A tryptophan in a loop just beyond a helix marked this site on CoA pyrophosphatase from Propionibacteriaceae, the target of an 83-residue minibinder. All structures and outcomes here came from computation rather than measurement.

Target sequence: MLLTEAADPEVTFVTRAETLRRHAGQVALPGGAVDPGDESRFATALREAHEEIGLDPVGVSLVGELPPLWVPASRYDVTTVVATWRGDGELWPADPAETGAVHQFAVSALAAPGTRVTAQHPLGFRGPAFVLDDTFIWGLTAHLVDWVLDLAGWARPWDKSRVVDIPERFLRD

Starting binder: QNPHIELLISILEVYAKLHDKYLANPDLIEQLLKDRKKVKEKFVEKNKELLKAIGREKNEKDLEEALDYIIDHVIKAVEEARQ

A model of the two together, with the target as the first chain:
């Protein structure tokens, strides 16, 4: 998770390329799998962000690592690296085969009660979600953002009974 | 400088320290269960000025829940490592 250095930081997201086999068009945090040459989880996060969005690792400061979240079906535990960035450069889809778009949303916008909804899967599972302009953030990404809003003291009361169905275009798999 | 970022740094440091300590000493996990309240009280006292700066002067239920999530994740990680 990449946060700009500001009084109201911006969180950086990517939209996955529409041509991907899995999770096409979904909003995610920059990241990926550990490579054999990576010295740490922070080094992996910086390399992946450079590859996906052109992030210059100079001016990035480590905040910490979130506790791992378990990904269903025993595939992977997800470890999120949280970092700040000076925000004095451009971010862009540096690998258009993997990354369709780059978004930045302010913490104040993510925490706004009008942004917050409960997403419902057709199987009945529910979780936090964010509706920002024409962007829908749900699933693991929304859980991680929701959690950081709580940990950093940014969270505001919101109506958890406001339920929306996950758009069908994100359920193809 | 951003008190929310400083709070986030502080709480993730607690996670890292507890994780390292009890993974290195898994037989001591019972002590963490007994010390849960002390960990939370010590964090609140140490970060009193940060909590004031962000308007969390009142006893914040969300902060206690966040610390409990951190502690519970350490316990889970230690239990899984022992198996």

That tryptophan, Trp154, met His4 and Ile5 of the binder's first helix, which ran on across target Leu151 and the strand around Val63. The binder's third helix reached target Pro67 and Trp147. Each mutant was made from the best binder so far, called the parent.

## Mutant 1

Incorporating Leu7Val/Tyr15Phe left predicted affinity about the same, and the parent was retained. The shorter Val7 lost target Ala152 and only grazed Leu151. Phe15 still lay against target Pro67 and added Pro68, suggesting that this contact needed no hydroxyl.

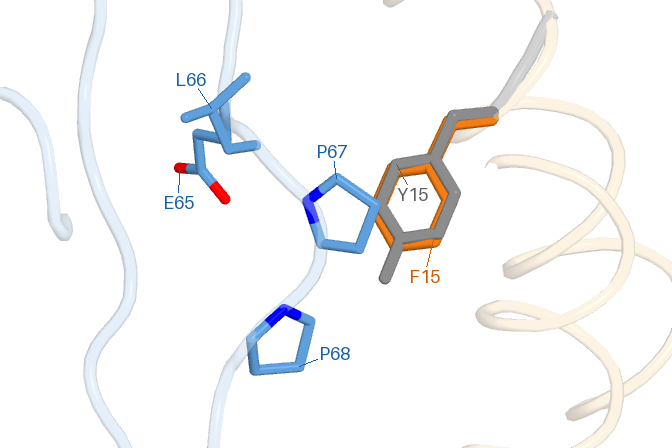
Tyr15Phe beside target Leu66, Pro67 and Pro68, with the old side chain gray, the new one orange and target residues blue. The close-ups each come from a single predicted structure, whose polar contacts are dashed; the text goes by what most predictions agree on, which may be fewer bonds.

## Mutant 2

The Ile9Arg/Tyr69Lys mutant was the stronger predicted binder and became the parent. Arg9 preserved the packing against target Val63 and added a hydrogen bond to the Leu62 backbone, as suits a long aliphatic stem with a polar tip. Lys69 gave up tyrosine's marginal contact with target Trp147. The new bond plausibly helped, although neither change was tested alone.

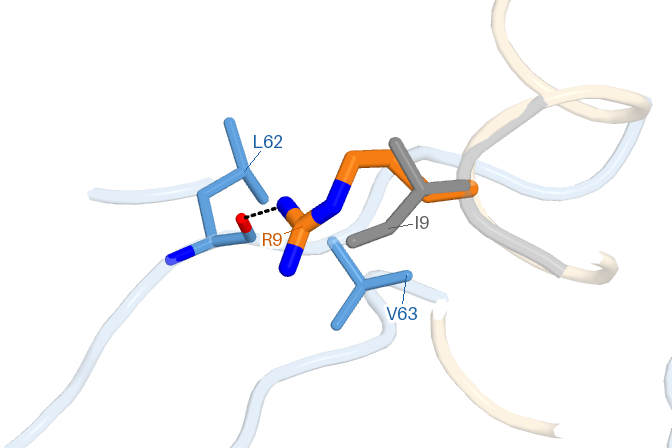
Ile9Arg with target Leu62 and Val63.

## Mutant 3

Set against the parent, Leu12Trp/Ala66Leu was a weaker binder in the prediction and was dropped. Trp12 kept target Gly64 and Glu65 but lost Leu66 and Val82. The binder's new leucine gained packing against target Trp147 and Leu151, while its His73 lost target Pro67 and Trp147. The added bulk may have disturbed a close fit.

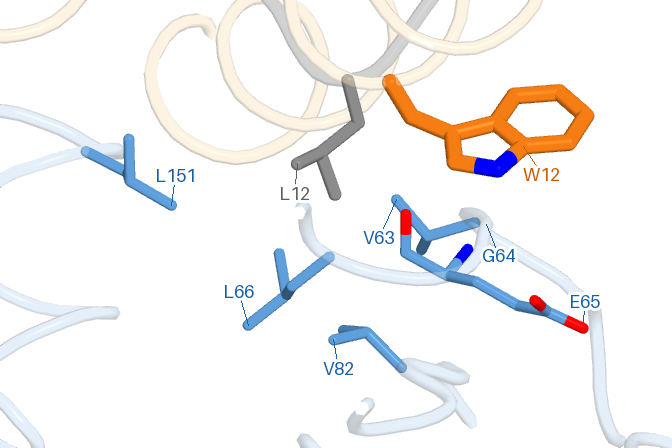
Leu12Trp with target Gly64, Glu65, Leu66 and Val82.

## Mutant 4

Incorporating His4Phe/Leu8Lys sharply reduced predicted affinity, and the parent stood. The mutant could not be placed reliably on the target. In the parent, His4 had hydrogen-bonded to target Trp154 and the Ala152 backbone, and Leu8 had nestled among target Val63, Leu151 and Ala152. Removing polar ring atoms and putting a charge in a nonpolar patch were both plausible costs.

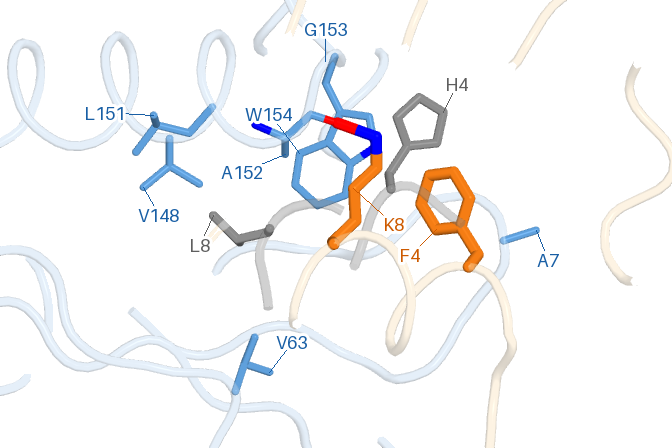
His4Phe and Leu8Lys with target Val63, Leu151, Ala152 and Trp154.

## Mutant 5

The Lys17Gln/Ala24Lys mutant was computed to bind about as well as the parent and was not kept. Neither first-helix position made a lasting target contact before or after.

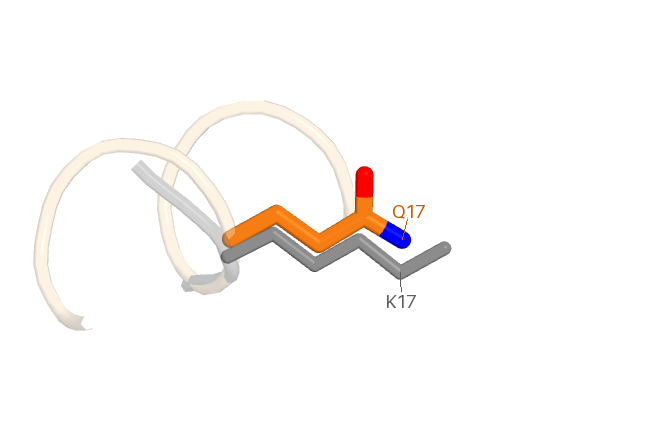
Lys17Gln, with no target residue near enough to draw.

## Mutant 6

Compared with the parent, His4Leu/His73Phe was a far weaker predicted binder and was discarded. Leu4 still touched target Trp154, bonding through its own backbone, but lost Ala152, and binder Leu8 slipped off target Val63 and Leu151. Phe73 exchanged target Trp147 for Pro68. His4 may have held the first helix in register, though the second change could also have contributed.

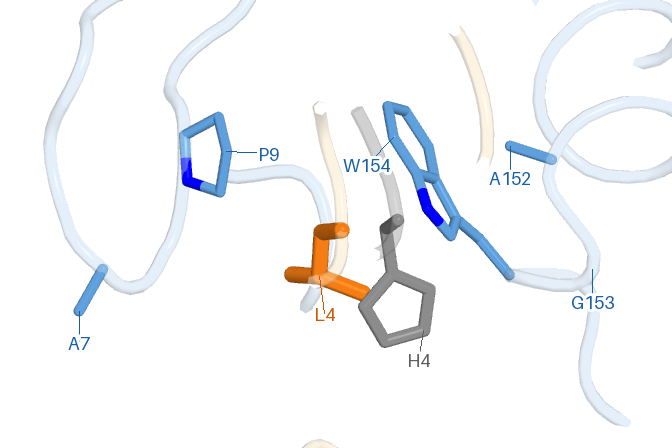
His4Leu with target Ala152, Gly153 and Trp154.

## Mutant 7

Introducing His4Phe/Leu12Ile greatly lowered modelled affinity, so the parent remained. Phe4 lost histidine's hydrogen bonds and merely brushed target Ala7 and Trp154, while binder Leu8 again left target Val63 and Leu151. Ile12 kept leucine's target partners except Glu65, making position 4 the likelier cause.

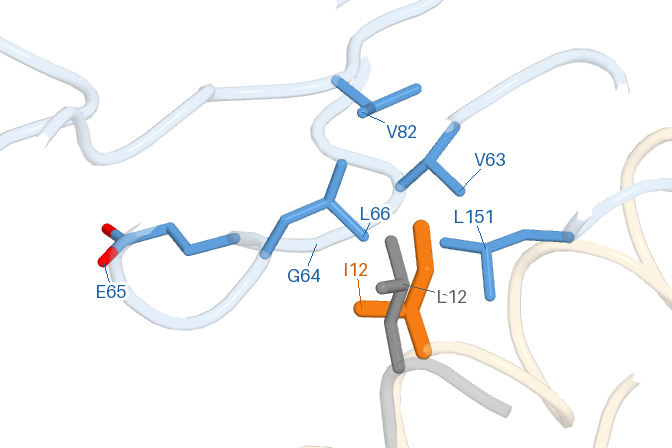
Leu12Ile with target Gly64, Glu65, Leu66 and Val82.

## Mutant 8

The Ile71Ala/His73Tyr mutant was predicted to bind more weakly than the parent and was set aside. Tyr73 met target Pro67 and Trp147 as histidine had, and position 71 engaged the target in neither form. The contacts did not explain the loss, though trimming Ile71 might have loosened the binder's own fold.

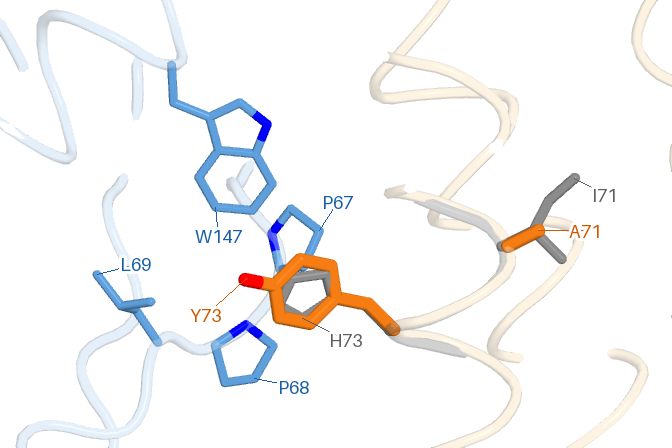
Ile71Ala and His73Tyr with target Pro67, Pro68 and Trp147.

## Mutant 9

Set against the parent, Val14Ser/His73Tyr was a stronger predicted binder and replaced it. Tyr73 now lay against target Pro67 and Pro68, where histidine had met Pro67 and Trp147. Position 14 stayed off the interface, but binder Leu7 gained target Ala152, and binder Ile54 and Arg56 made new contacts with target Gly153. Since the same tyrosine had just appeared in a losing pair, it could not take sole credit.

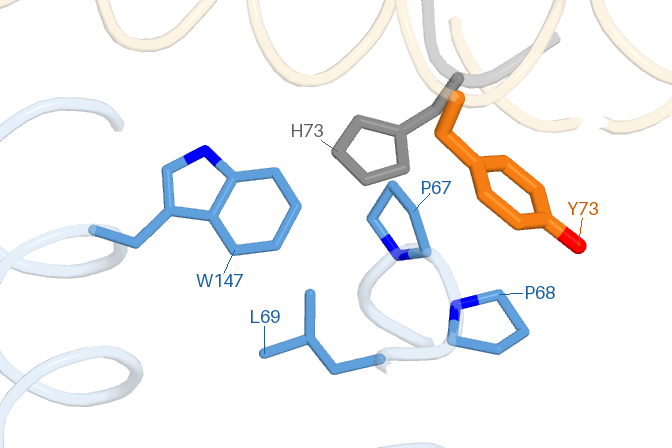
His73Tyr with target Pro67, Pro68 and Trp147.

## Mutant 10

Incorporating Leu28Glu/Ala77Val scarcely altered expected affinity, and neither change was carried forward. These positions, in the second and third helices respectively, had no persistent target partner in either design.

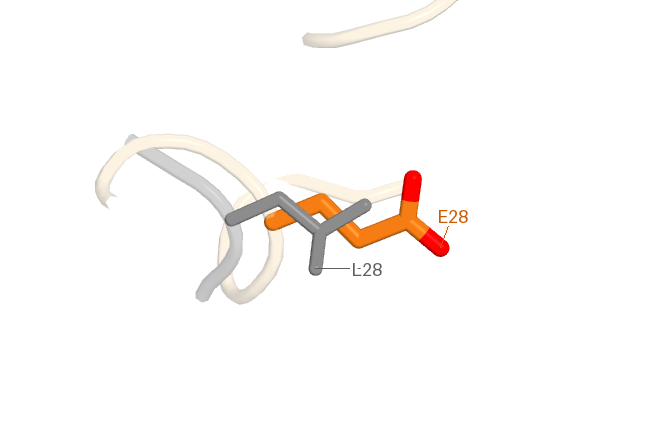
Leu28Glu, with no target residue close enough to show.

## Mutant 11

The Lys38Glu/Leu63Ala mutant was the weaker binder by prediction, and the parent stayed. Shortening Leu63 in the binder's third helix removed its contact with target Leu151, and several contacts with target Ala152 and Gly153 also disappeared. Position 38 remained off the interface, so lost hydrophobic packing was the simpler inference.

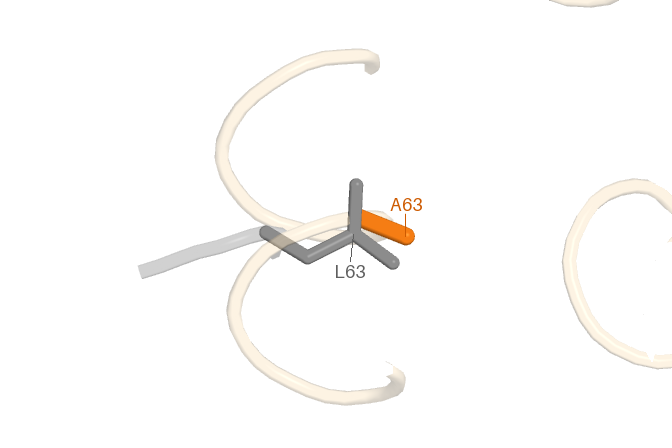
Leu63Ala, with the old binder laid onto the new pose and no target residue near enough to draw.

## Mutant 12

Relative to the parent, Lys58Phe/Ala77Val was a weaker modelled binder and was dropped. Unlike lysine, Phe58 reached from its loop to target Gly153, but binder Ile54 lost that residue and Arg56 lost its hydrogen bonds to the target backbone. A new salt bridge from binder Lys69 to target Asp150 evidently did not compensate. Val77 again had no target partner, so suspicion fell on the ring disturbing the loop.

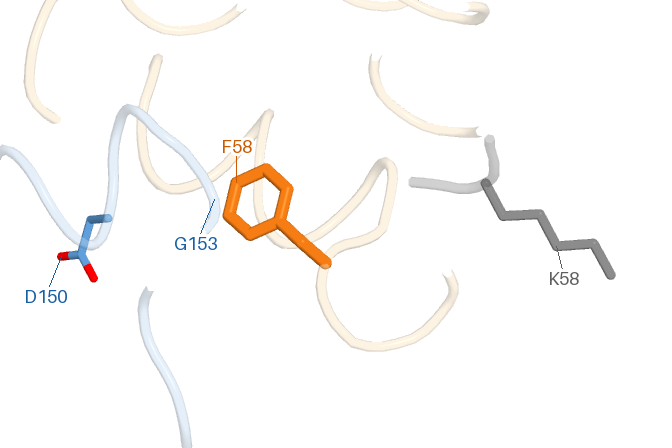
Lys58Phe with target Asp150 and Gly153, the old binder laid onto the new pose.

## Mutant 13

Introducing Ser10Glu/Arg56Lys reduced predicted affinity, leaving the parent in place. Lys56 still touched target Gly153 but lacked arginine's hydrogen bonds to the Gly153 and Ala155 backbone. Binder Ile54 and Leu63 also lost their target packing. These losses may have mattered, but Glu10 could not be excluded, although that position stayed off the interface.

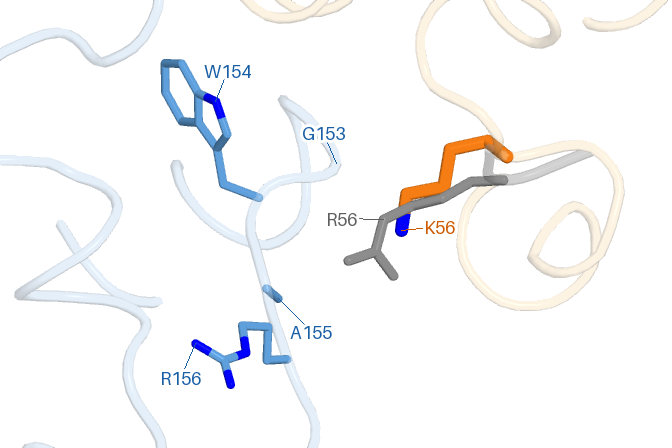
Arg56Lys with target Gly153, Trp154 and Ala155.

## Mutant 14

The Arg56Lys/Ala66Ser mutant was predicted to be neither clearly stronger nor weaker, and the parent was kept. Lys56 had no steady hold on the target. Binder Ala66 had packed against target Leu151 and bonded to Trp147 through its own backbone, whereas serine only skimmed Asp150 and Leu151. New hydrogen bonds from binder His4 and Lys58 to the target backbone may have offset the losses.

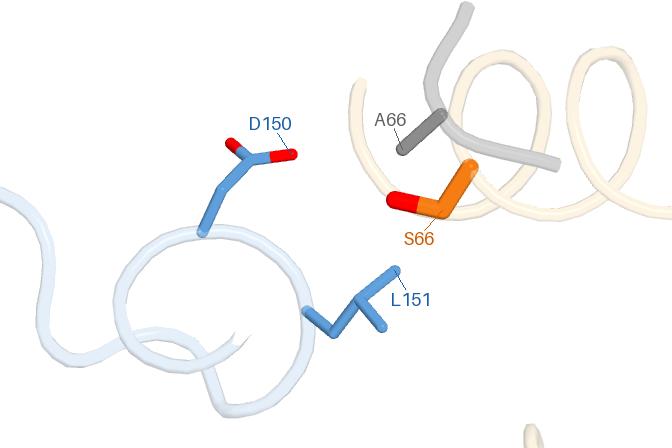
Ala66Ser with target Asp150 and Leu151, the old binder laid onto the new pose.

## Mutant 15

Set against the parent, Arg56Glu/Ala66Ser was a roughly equivalent predicted binder and was not adopted. Glu56 lost arginine's contacts, and the rest shifted as in the preceding mutant. Even charge reversal was tolerated, suggesting that Arg56 was dispensable, at least alongside Ser66.

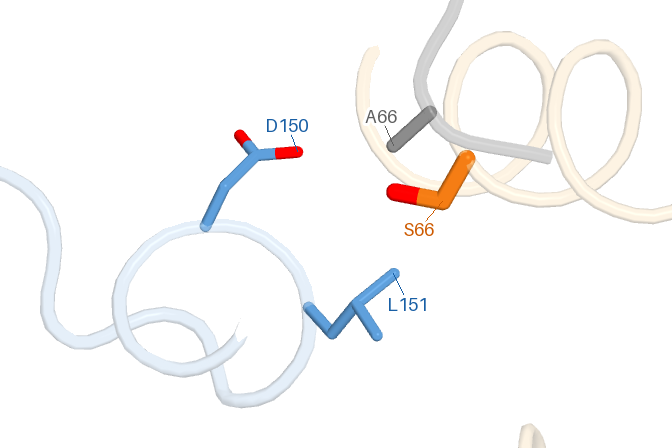
Ala66Ser beside target Asp150 and Leu151, with the old binder superposed on the new pose.

## What the target favored

The best design overall was mutant 9, which carried Ile9Arg/Val14Ser/Tyr69Lys/His73Tyr relative to the start and had a confidently predicted interface.

Final binder: QNPHIELLRSILESYAKLHDKYLANPDLIEQLLKDRKKVKEKFVEKNKELLKAIGREKNEKDLEEALDKIIDYVIKAVEEARQ

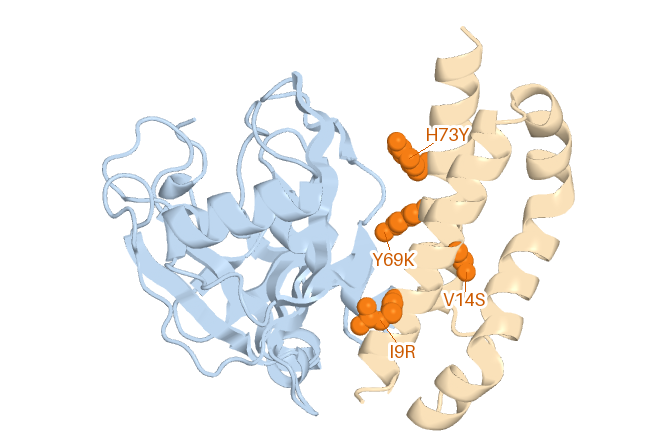
The final complex, with the target pale blue, the binder pale orange and the side chains changed from the start as orange spheres.

The predictions favored a first helix anchored by His4, whose polar ring bonded to target Trp154 and the Ala152 backbone. Every mutant lacking it fared far worse, although each carried a second change. Binder Ile5, Leu8, Ile11 and Leu12 supplied an aliphatic face for the surface around target Val63, Leu151 and Trp154. Arg9, which arrived together with Lys69, added a bond to the backbone of the target's strand.

Around that core, the predictions favored rings at binder positions 15 and 73 against target Pro67 and Pro68, with Tyr73 succeeding alongside Ser14 but not Ala71. Nonpolar binder Leu63, Ala66 and Ile70 covered target Leu151. The changes to avoid, each judged within a pair, were a nonpolar residue at binder position 4, a charge at 8, added bulk at 12 and 66 together, a ring at 58, and truncation at 63 or 71.